Designing an antibody Fv against a Photobacterium antitoxin

The target is the Antitoxin Xre/MbcA/ParS-like toxin-binding domain-containing protein from Photobacterium, possibly just one domain of it: MNTEIVIATTLLRRWGIKASEIEQVLAKDDHQLDERINIIVKIHKLVYKKLGNSKAIKAFMAEPNHEAKWNGRQPRLMIASGSIDDLRDVLSFVEPK

The starting binder, with VH and VL each numbered sequentially, is: VH: EVQLVESGGGLVQPGGSLRLSCAASGFKINFYSIHWVRQAPGKGLEWVASINYFLELEYYADSVKGRFTISADTSKNTAYLQMNSLRAEDTAVYYCARWPDYSPSGYWGQGTLVTVSS VL: DIQMTQSPSSLSASVGDRVTITCRASQSIDDDLAWYQQKPGKAPKLLIYSASKLQSGVPSRFSGSRSGTDFTLTISSLQPEDFATYYCQQEDDDPLTFGQGTKVEIK

This is the structural model for those sequences.
Amino acid sequence: MNTEIVIATTLLRRWGIKASEIEQVLAKDDHQLDERINIIVKIHKLVYKKLGNSKAIKAFMAEPNHEAKWNGRQPRLMIASGSIDDLRDVLSFVEPK
Amino acid sequence: EVQLVESGGGLVQPGGSLRLSCAASGFKINFYSIHWVRQAPGKGLEWVASINYFLELEYYADSVKGRFTISADTSKNTAYLQMNSLRAEDTAVYYCARWPDYSPSGYWGQGTLVTVSS
Amino acid sequence: DIQMTQSPSSLSASVGDRVTITCRASQSIDDDLAWYQQKPGKAPKLLIYSASKLQSGVPSRFSGSRSGTDFTLTISSLQPEDFATYYCQQEDDDPLTFGQGTKVEIK
Repeated sequence: MNTEIVIATTLLRRWGIKASEIEQVLAKDDHQLDERINIIVKIHKLVYKKLGNSKAIKAFMAEPNHEAKWNGRQPRLMIASGSIDDLRDVLSFVEPK
Repeated sequence: EVQLVESGGGLVQPGGSLRLSCAASGFKINFYSIHWVRQAPGKGLEWVASINYFLELEYYADSVKGRFTISADTSKNTAYLQMNSLRAEDTAVYYCARWPDYSPSGYWGQGTLVTVSS
Repeated sequence: DIQMTQSPSSLSASVGDRVTITCRASQSIDDDLAWYQQKPGKAPKLLIYSASKLQSGVPSRFSGSRSGTDFTLTISSLQPEDFATYYCQQEDDDPLTFGQGTKVEIK
């Protein structure tokens, strides 16, 4: 739905993901599009609750993570990779334990 | 058709307050970033504040932080700019605009004049 | 904050002239730049987005280009309705910032 894509696009832009990368993440012919959008919104709600402001969230998205499966990648690079498993990994990282 | 209509401008004394309204039609403001941009007489454009209601995001220019508050009433499909502790340098035409987050389309209201003078 | 340095601040030109206006960003903003036209008493009107993409309904005499952090708006053959003030705006990061404007006047 256009509204869901608008929200997801706004979040991705706020996180420092470029317009060309967003087209790949939110490709409308992707059978996983709905799941991707749901995960993106969940990530926002969790990091917003924890960090409370946009600058802190953008800094979090740009901070390399040195856990093994992340291999030094930043959250925004995981999110922009096109891999739904990478996206799920970011969600798992921000979820409460 | 997407439209934005500003209102609430007028003459106010320094130190006073004023609330501007941005009434939207043709879309729901809940899901789009709404911006206030001002233009002092004979001067350029200056971004003032932004809100995205659904995402609970609000941003302010340094020149207005602590004095201005942006908000939205989704039941009236209207955004607001509460301006407190007004100064002469706040004198401007105030526009509201929908930022083209998803689409290259930009929509602007016609503006409302705020004059801060003794 | 990203500073947008626009030049010239004003210029005089005749109908039919080729006009160029430049904007320099204080840091890389990729292609996240828009150009607006504003006539007296009117709200700004979007001309160019993503540095070089023409907004629907805008005449093809308008074009935009990028070289690094330098951006150019070109009007290939100035028309009477093109006498206005032009602004660039970066769309890359908050706070959203504008160039100071370029007034295009009749010579």

All structures and binding effects here are computed, and none is measured.

Which way does predicted affinity move with F to G at position 31 and Y to N at 32 in VH, plus D to G at 94 in VL? Sharply down. No reliable pose emerges. The original VH rings rest on the target's T3, V6 and I7, and VL D94 pairs with its R14, so the variant probably sacrifices both nonpolar cover and charge attraction.

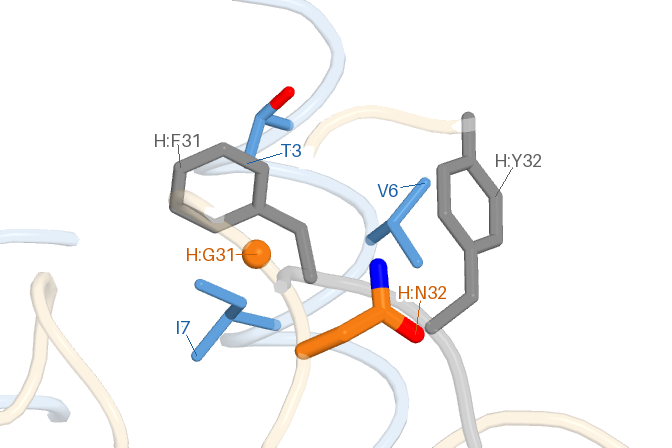
VH F31G and Y32N beside target T3, V6 and I7, with old side chains gray, new ones orange and target residues blue. The close-ups each come from a single predicted structure, whose polar contacts are dashed; the discussion ignores those that don't recur across predictions.

Is the variant with D to A at VH position 101, D to F at VL 32 and D to W at VL 92 an upgrade or a downgrade? A predicted upgrade, and all three replacements are kept. VL F32 trades a salt bridge with target R13 for packing against it. VL W92 lies on target G16, whereas the aspartate only grazed target K58. VH position 101 makes little contact either way. Broad rings may suit the exposed backbone at glycine and the flat face of arginine.

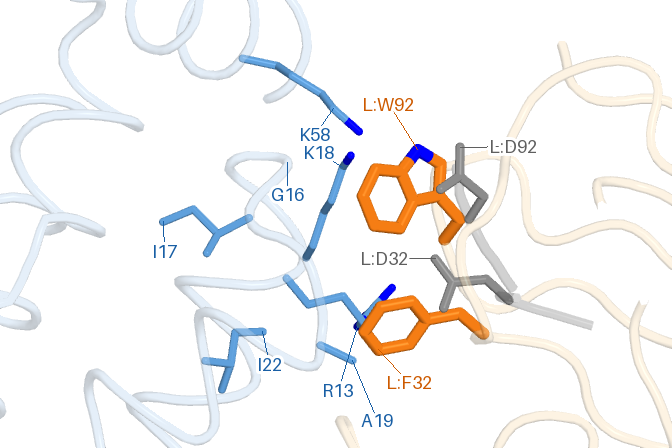
VL D32F and D92W near target R13, G16 and K58.

Would F to K at position 31 and L to F at 55, both in VH, make the binder better? Probably not; it models far worse, without a dependable pose. VH L55 normally sits among target I7, T10, L11 and H44. A ring may fit poorly there, while the lysine brings charge to the largely nonpolar patch at target T3 and I7.

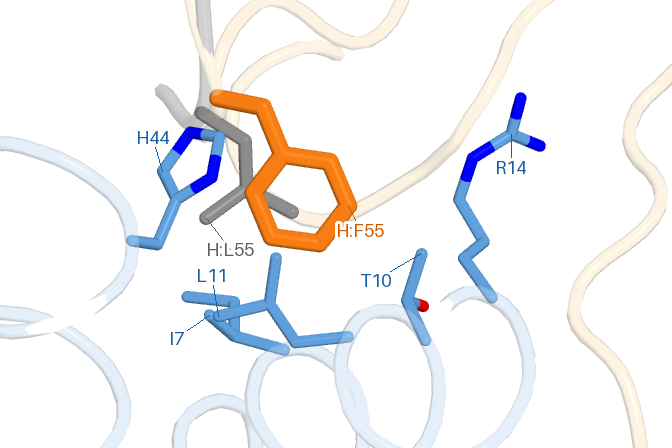
VH L55F, overlaid on the earlier pose, among target I7, T10, L11 and H44.

Is a variant with Y to F at VH position 102, E to N at VL 91 and D to R at VL 93 going to bind worse? Yes, much worse in the prediction. Its placement is uncertain, but phenylalanine lacks the hydroxyl for VH Y102's hydrogen bond to target E23. Arginine also reverses the charge that paired with target K58, and VL E91's backbone hydrogen bond with target R13 may suffer.

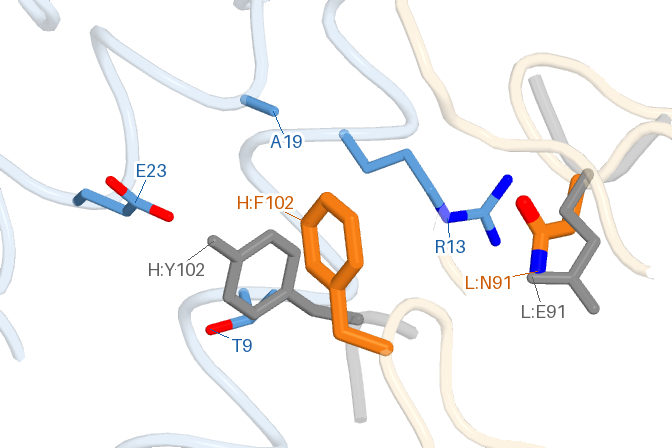
VH Y102F and VL E91N, overlaid on the earlier pose, near target T9, R13 and E23.

Does binding survive F to L at position 54 and Y to W at 59 in VH, with E to Q at VL 91? No, it is predicted to weaken greatly. The old residues contact target I7, R14 and R13, respectively. Tryptophan may disturb VH Y59's hydrogen bond to R14, but with no trustworthy pose the cause stays open.

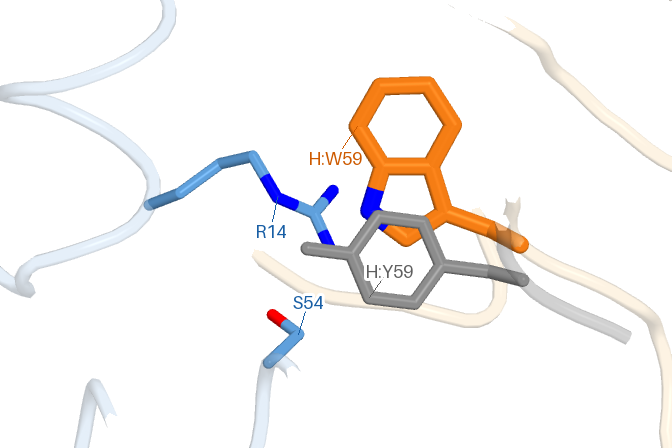
VH Y59W beside target R14 and S54.

Do F to S at VH position 31, F to I at VL 32 and E to D at VL 91 push affinity up or down? Down, as modelled. The serine hardly reaches target T3 and I7, and the binder shifts, losing contacts with target V6, T10 and H44. VL I32 still packs against target R13, and VL D91 pairs with target R14. Even further salt bridges to R13 apparently cannot offset the lost packing.

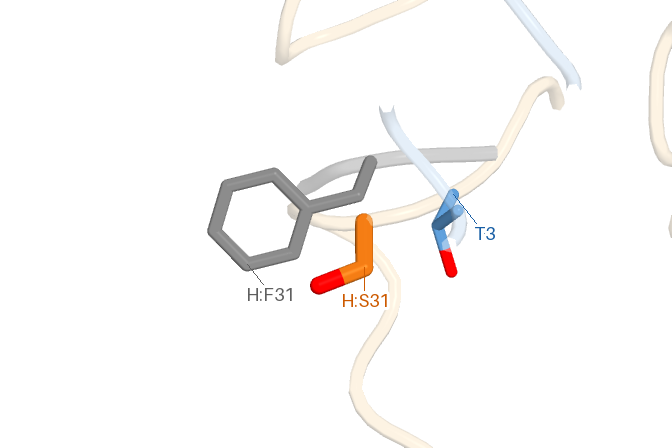
VH F31S near target T3, with the old binder overlaid on the new pose.

Are E to Q at position 56 and L to E at 57 in VH an upgrade or a downgrade? A large predicted downgrade. VH position 56 loses its backbone hydrogen bond with target Y48. VH E57 pairs with target R14 instead of lying against target H44 and Y48, and VH Y59 stops packing on R14. Those target rings seem to prefer a nonpolar neighbor.

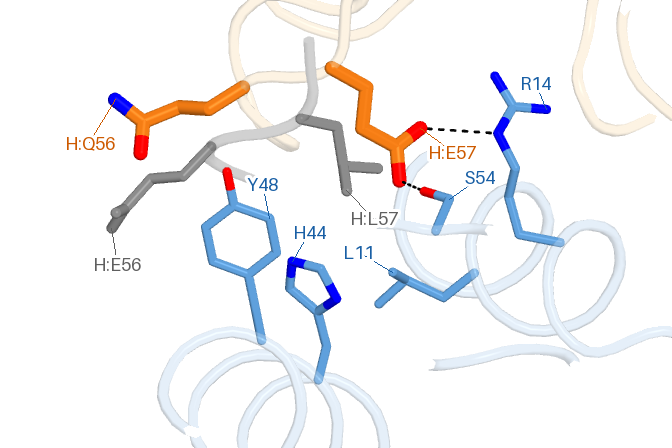
VH E56Q and L57E near target R14, H44 and Y48.

Would S to E at position 33 and L to M at 57 in VH improve the binder? Probably, yes, by prediction, and both carry forward. The serine only brushed target T10, but glutamate forms a salt bridge with target R14. Methionine keeps the packing on target H44, though not on Y48. This variant adds a charge pair while keeping VH position 57 nonpolar, which may explain the gain.

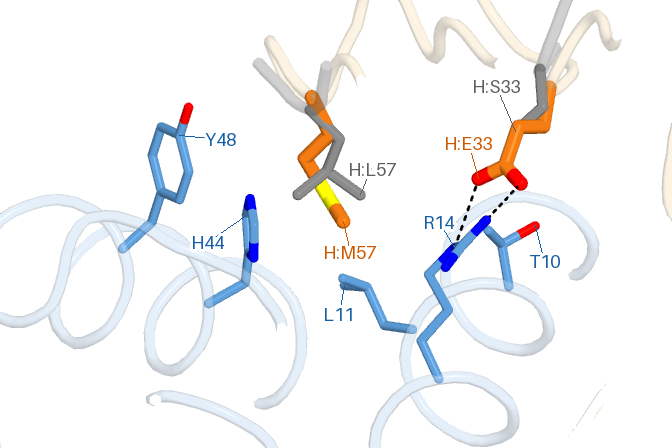
VH S33E and L57M near target T10, R14, H44 and Y48.

Will F to K at position 54 and Y to W at 59 in VH, with S to P at 50 and E to D at 91 in VL, bind worse? Yes, the prediction is worse. VH K54 still meets target I7, and VH W59 retains packing and adds a hydrogen bond to target S54. VL position 50 had little contact to lose, but VL 91 gives up its salt bridge with target R13. That loss, or charge beside nonpolar I7, could be responsible.

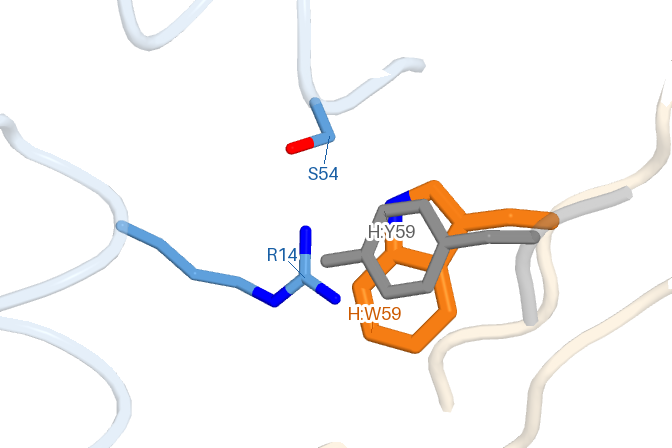
VH Y59W against target R14 and S54.

Does binding stay intact with Y to Q at VH position 59, D to N at VL 31 and F to Y at VL 32? Yes, it is predicted to be about equal, and the replacements are not kept. VH Q59 loses the packing on target R14 and S54, while VL 31 loses only a faint touch. VL Y32 stays on target R13 and hydrogen-bonds to the backbone of target I17 and A19, perhaps compensating.

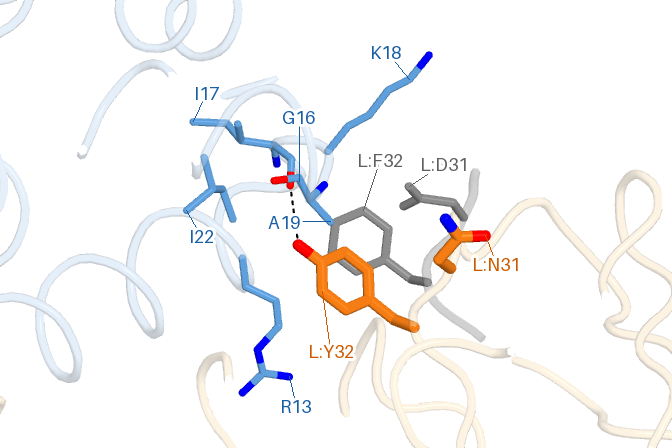
VL F32Y and D31N near target R13, I17, K18 and A19.

Does affinity rise or fall with E to R at position 33, E to Y at 56 and Y to H at 102, all in VH? It falls steeply in the prediction. No pose is convincing. The old residues at VH 56 and 102 bond to target Y48 through the backbone and graze target T9 and R13, respectively. One plausible problem is arginine repelling target R14, which VH E33 attracts.

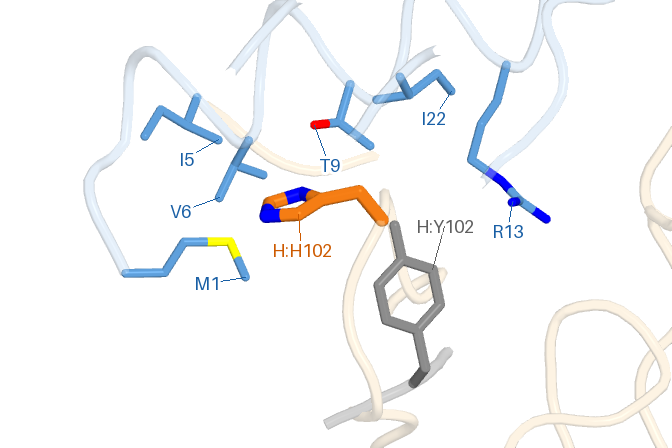
VH Y102H, overlaid on the earlier pose, near target T9, R13 and I22.

Is it a step up or down to combine F to L at position 54 and S to I at 105 in VH with W to F at VL 92? A predicted step down. VH L54 still contacts target I7, and neither residue at VH 105 engages the target steadily. VL F92 holds target K58 but no longer covers G16, a possible cost of the smaller ring.

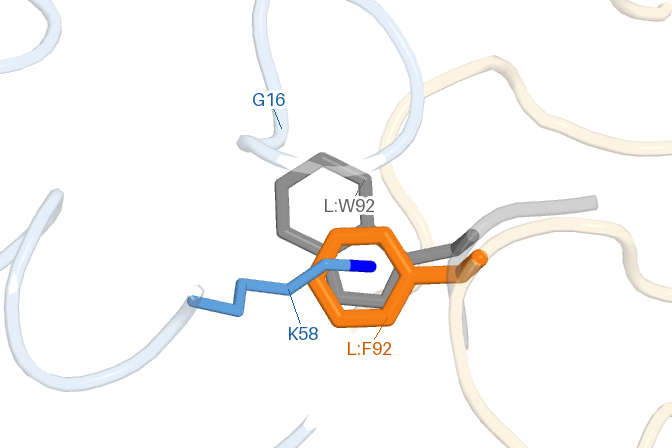
VL W92F beside target G16 and K58.

Would Y to F at position 32, F to Y at 54 and L to F at 55 in VH, plus D to K at VL 93, help? Probably not; predicted binding is far worse. The VH rings preserve their packing, and VH F55 even reaches target V41. However, VL 93 loses its salt bridge with target K55, and VL D94 loses hydrogen bonds with target S54 and K55. Positive charge near the target's lysines is a likely liability.

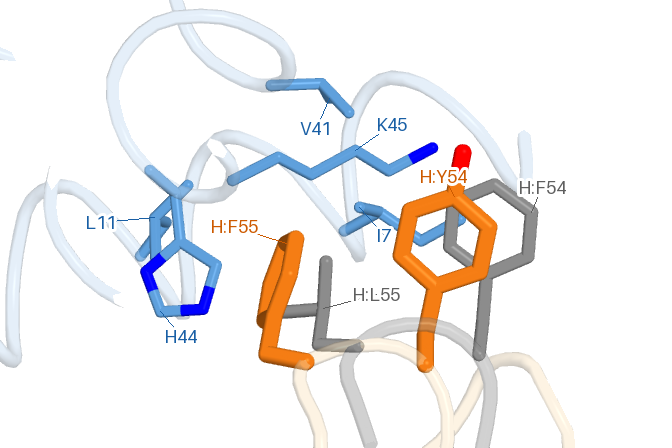
VH L55F and F54Y near target I7, L11, V41 and H44.

Do F to Y at position 54 and P to V at 104 in VH, with E to D at VL 91, leave binding worse? No, it is predicted to be better, and this becomes the best design so far. VH Y54 stays on target I7, and VH V104 packs on target V6, which proline did not steadily reach. VL D91 adds packing to the salt bridge with target R13, and VH E33 now pairs with R13 too. The VH 54 and VL 91 replacements also appear in poorer variants, so context seems to matter.

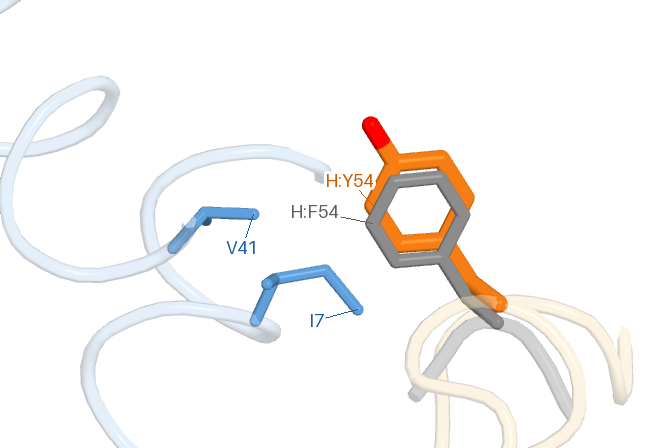
VH F54Y beside target I7 and V41.

Does binding withstand S to R at position 50 and Y to T at 54 in VH, plus W to F at VL 92? Yes, it models about the same, so the best design so far stands. VH T54 keeps contact with target I7, and VL F92 again loses target G16. VH R50 swaps a hydrogen bond with target R14 for packing beside its like charge. R14's salt bridge moves from VL D94 to VL D91, which may cushion the change.

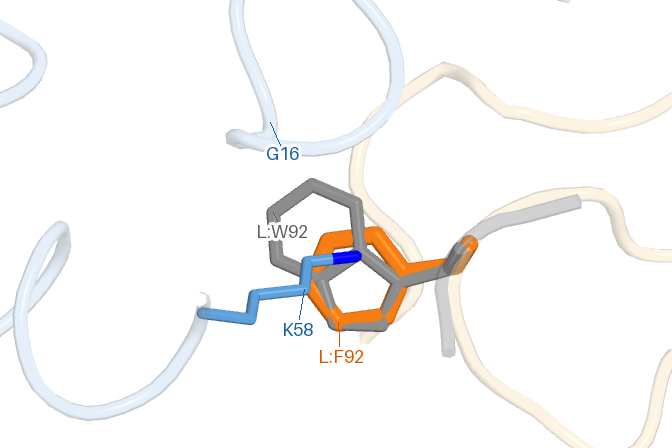
VL W92F near target G16 and K58.

Where does affinity go with N to H at position 52, E to I at 58, W to N at 99 and P to G at 100, all in VH? Up, in the prediction, and all four are retained. VH N99 hydrogen-bonds to target T10, where tryptophan only skimmed R13. VH I58 keeps the backbone bond with target Y48, while VH 52 and 100 make little or no contact. Packing appears on target M1, T9 and V41, though VH E33 loses target T10 and R13. Glycine may let the loop resettle, but no single replacement can be credited.

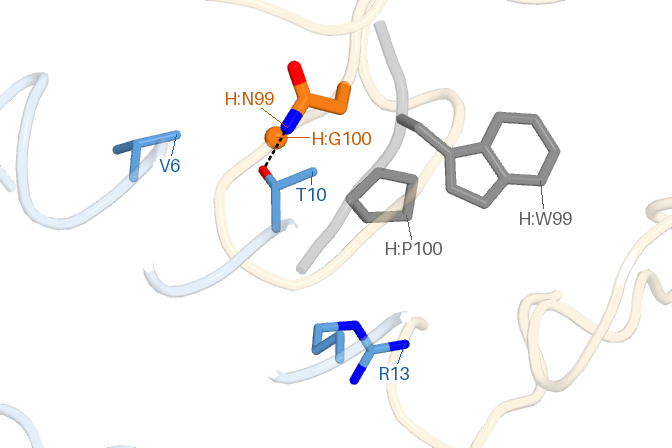
VH W99N and G100's replacement of proline near target V6, T10 and R13.

This last variant is the best overall, predicted to bind far better than the start: VH: EVQLVESGGGLVQPGGSLRLSCAASGFKINFYEIHWVRQAPGKGLEWVASIHYYLEMIYYADSVKGRFTISADTSKNTAYLQMNSLRAEDTAVYYCARNGAYSVSGYWGQGTLVTVSS VL: DIQMTQSPSSLSASVGDRVTITCRASQSIDDFLAWYQQKPGKAPKLLIYSASKLQSGVPSRFSGSRSGTDFTLTISSLQPEDFATYYCQQDWDDPLTFGQGTKVEIK

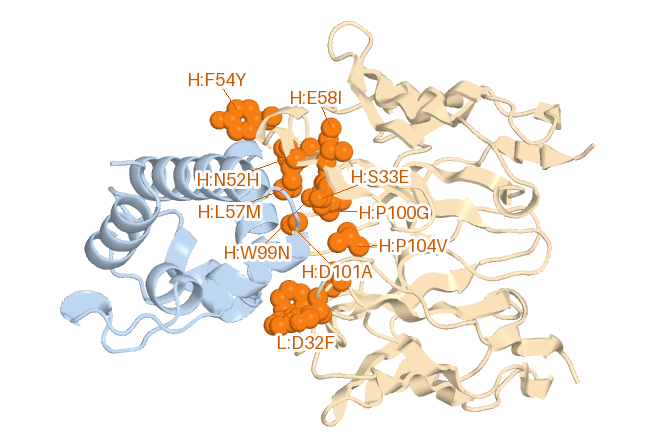
The final complex, with the target pale blue, the binder pale orange and side chains that differ from the start as orange spheres.

What does this target want from a binder? The predictions favor nonpolar cover along its helices: rings at VH 31 and 32 over target T3, V6 and I7, leucine at VH 55 against target I7, L11, V41 and H44, and an uncharged chain such as methionine at VH 57 against target H44 and Y48. They also favor aromatics at VH 102, VL 32 and VL 92 around target R13 and G16, and a polar side chain at VH 99 by target T10. Acids at VH 33 and VL 91, 93 and 94 match target R13, R14 and K55.

The predictions argue against reversing the charge at VH 33 or VL 93, removing the ring at VH 31, putting phenylalanine at VH 55 or tryptophan at VH 59, and placing an acid at VH 57. Since every variant combines replacements, each of these preferences remains an inference.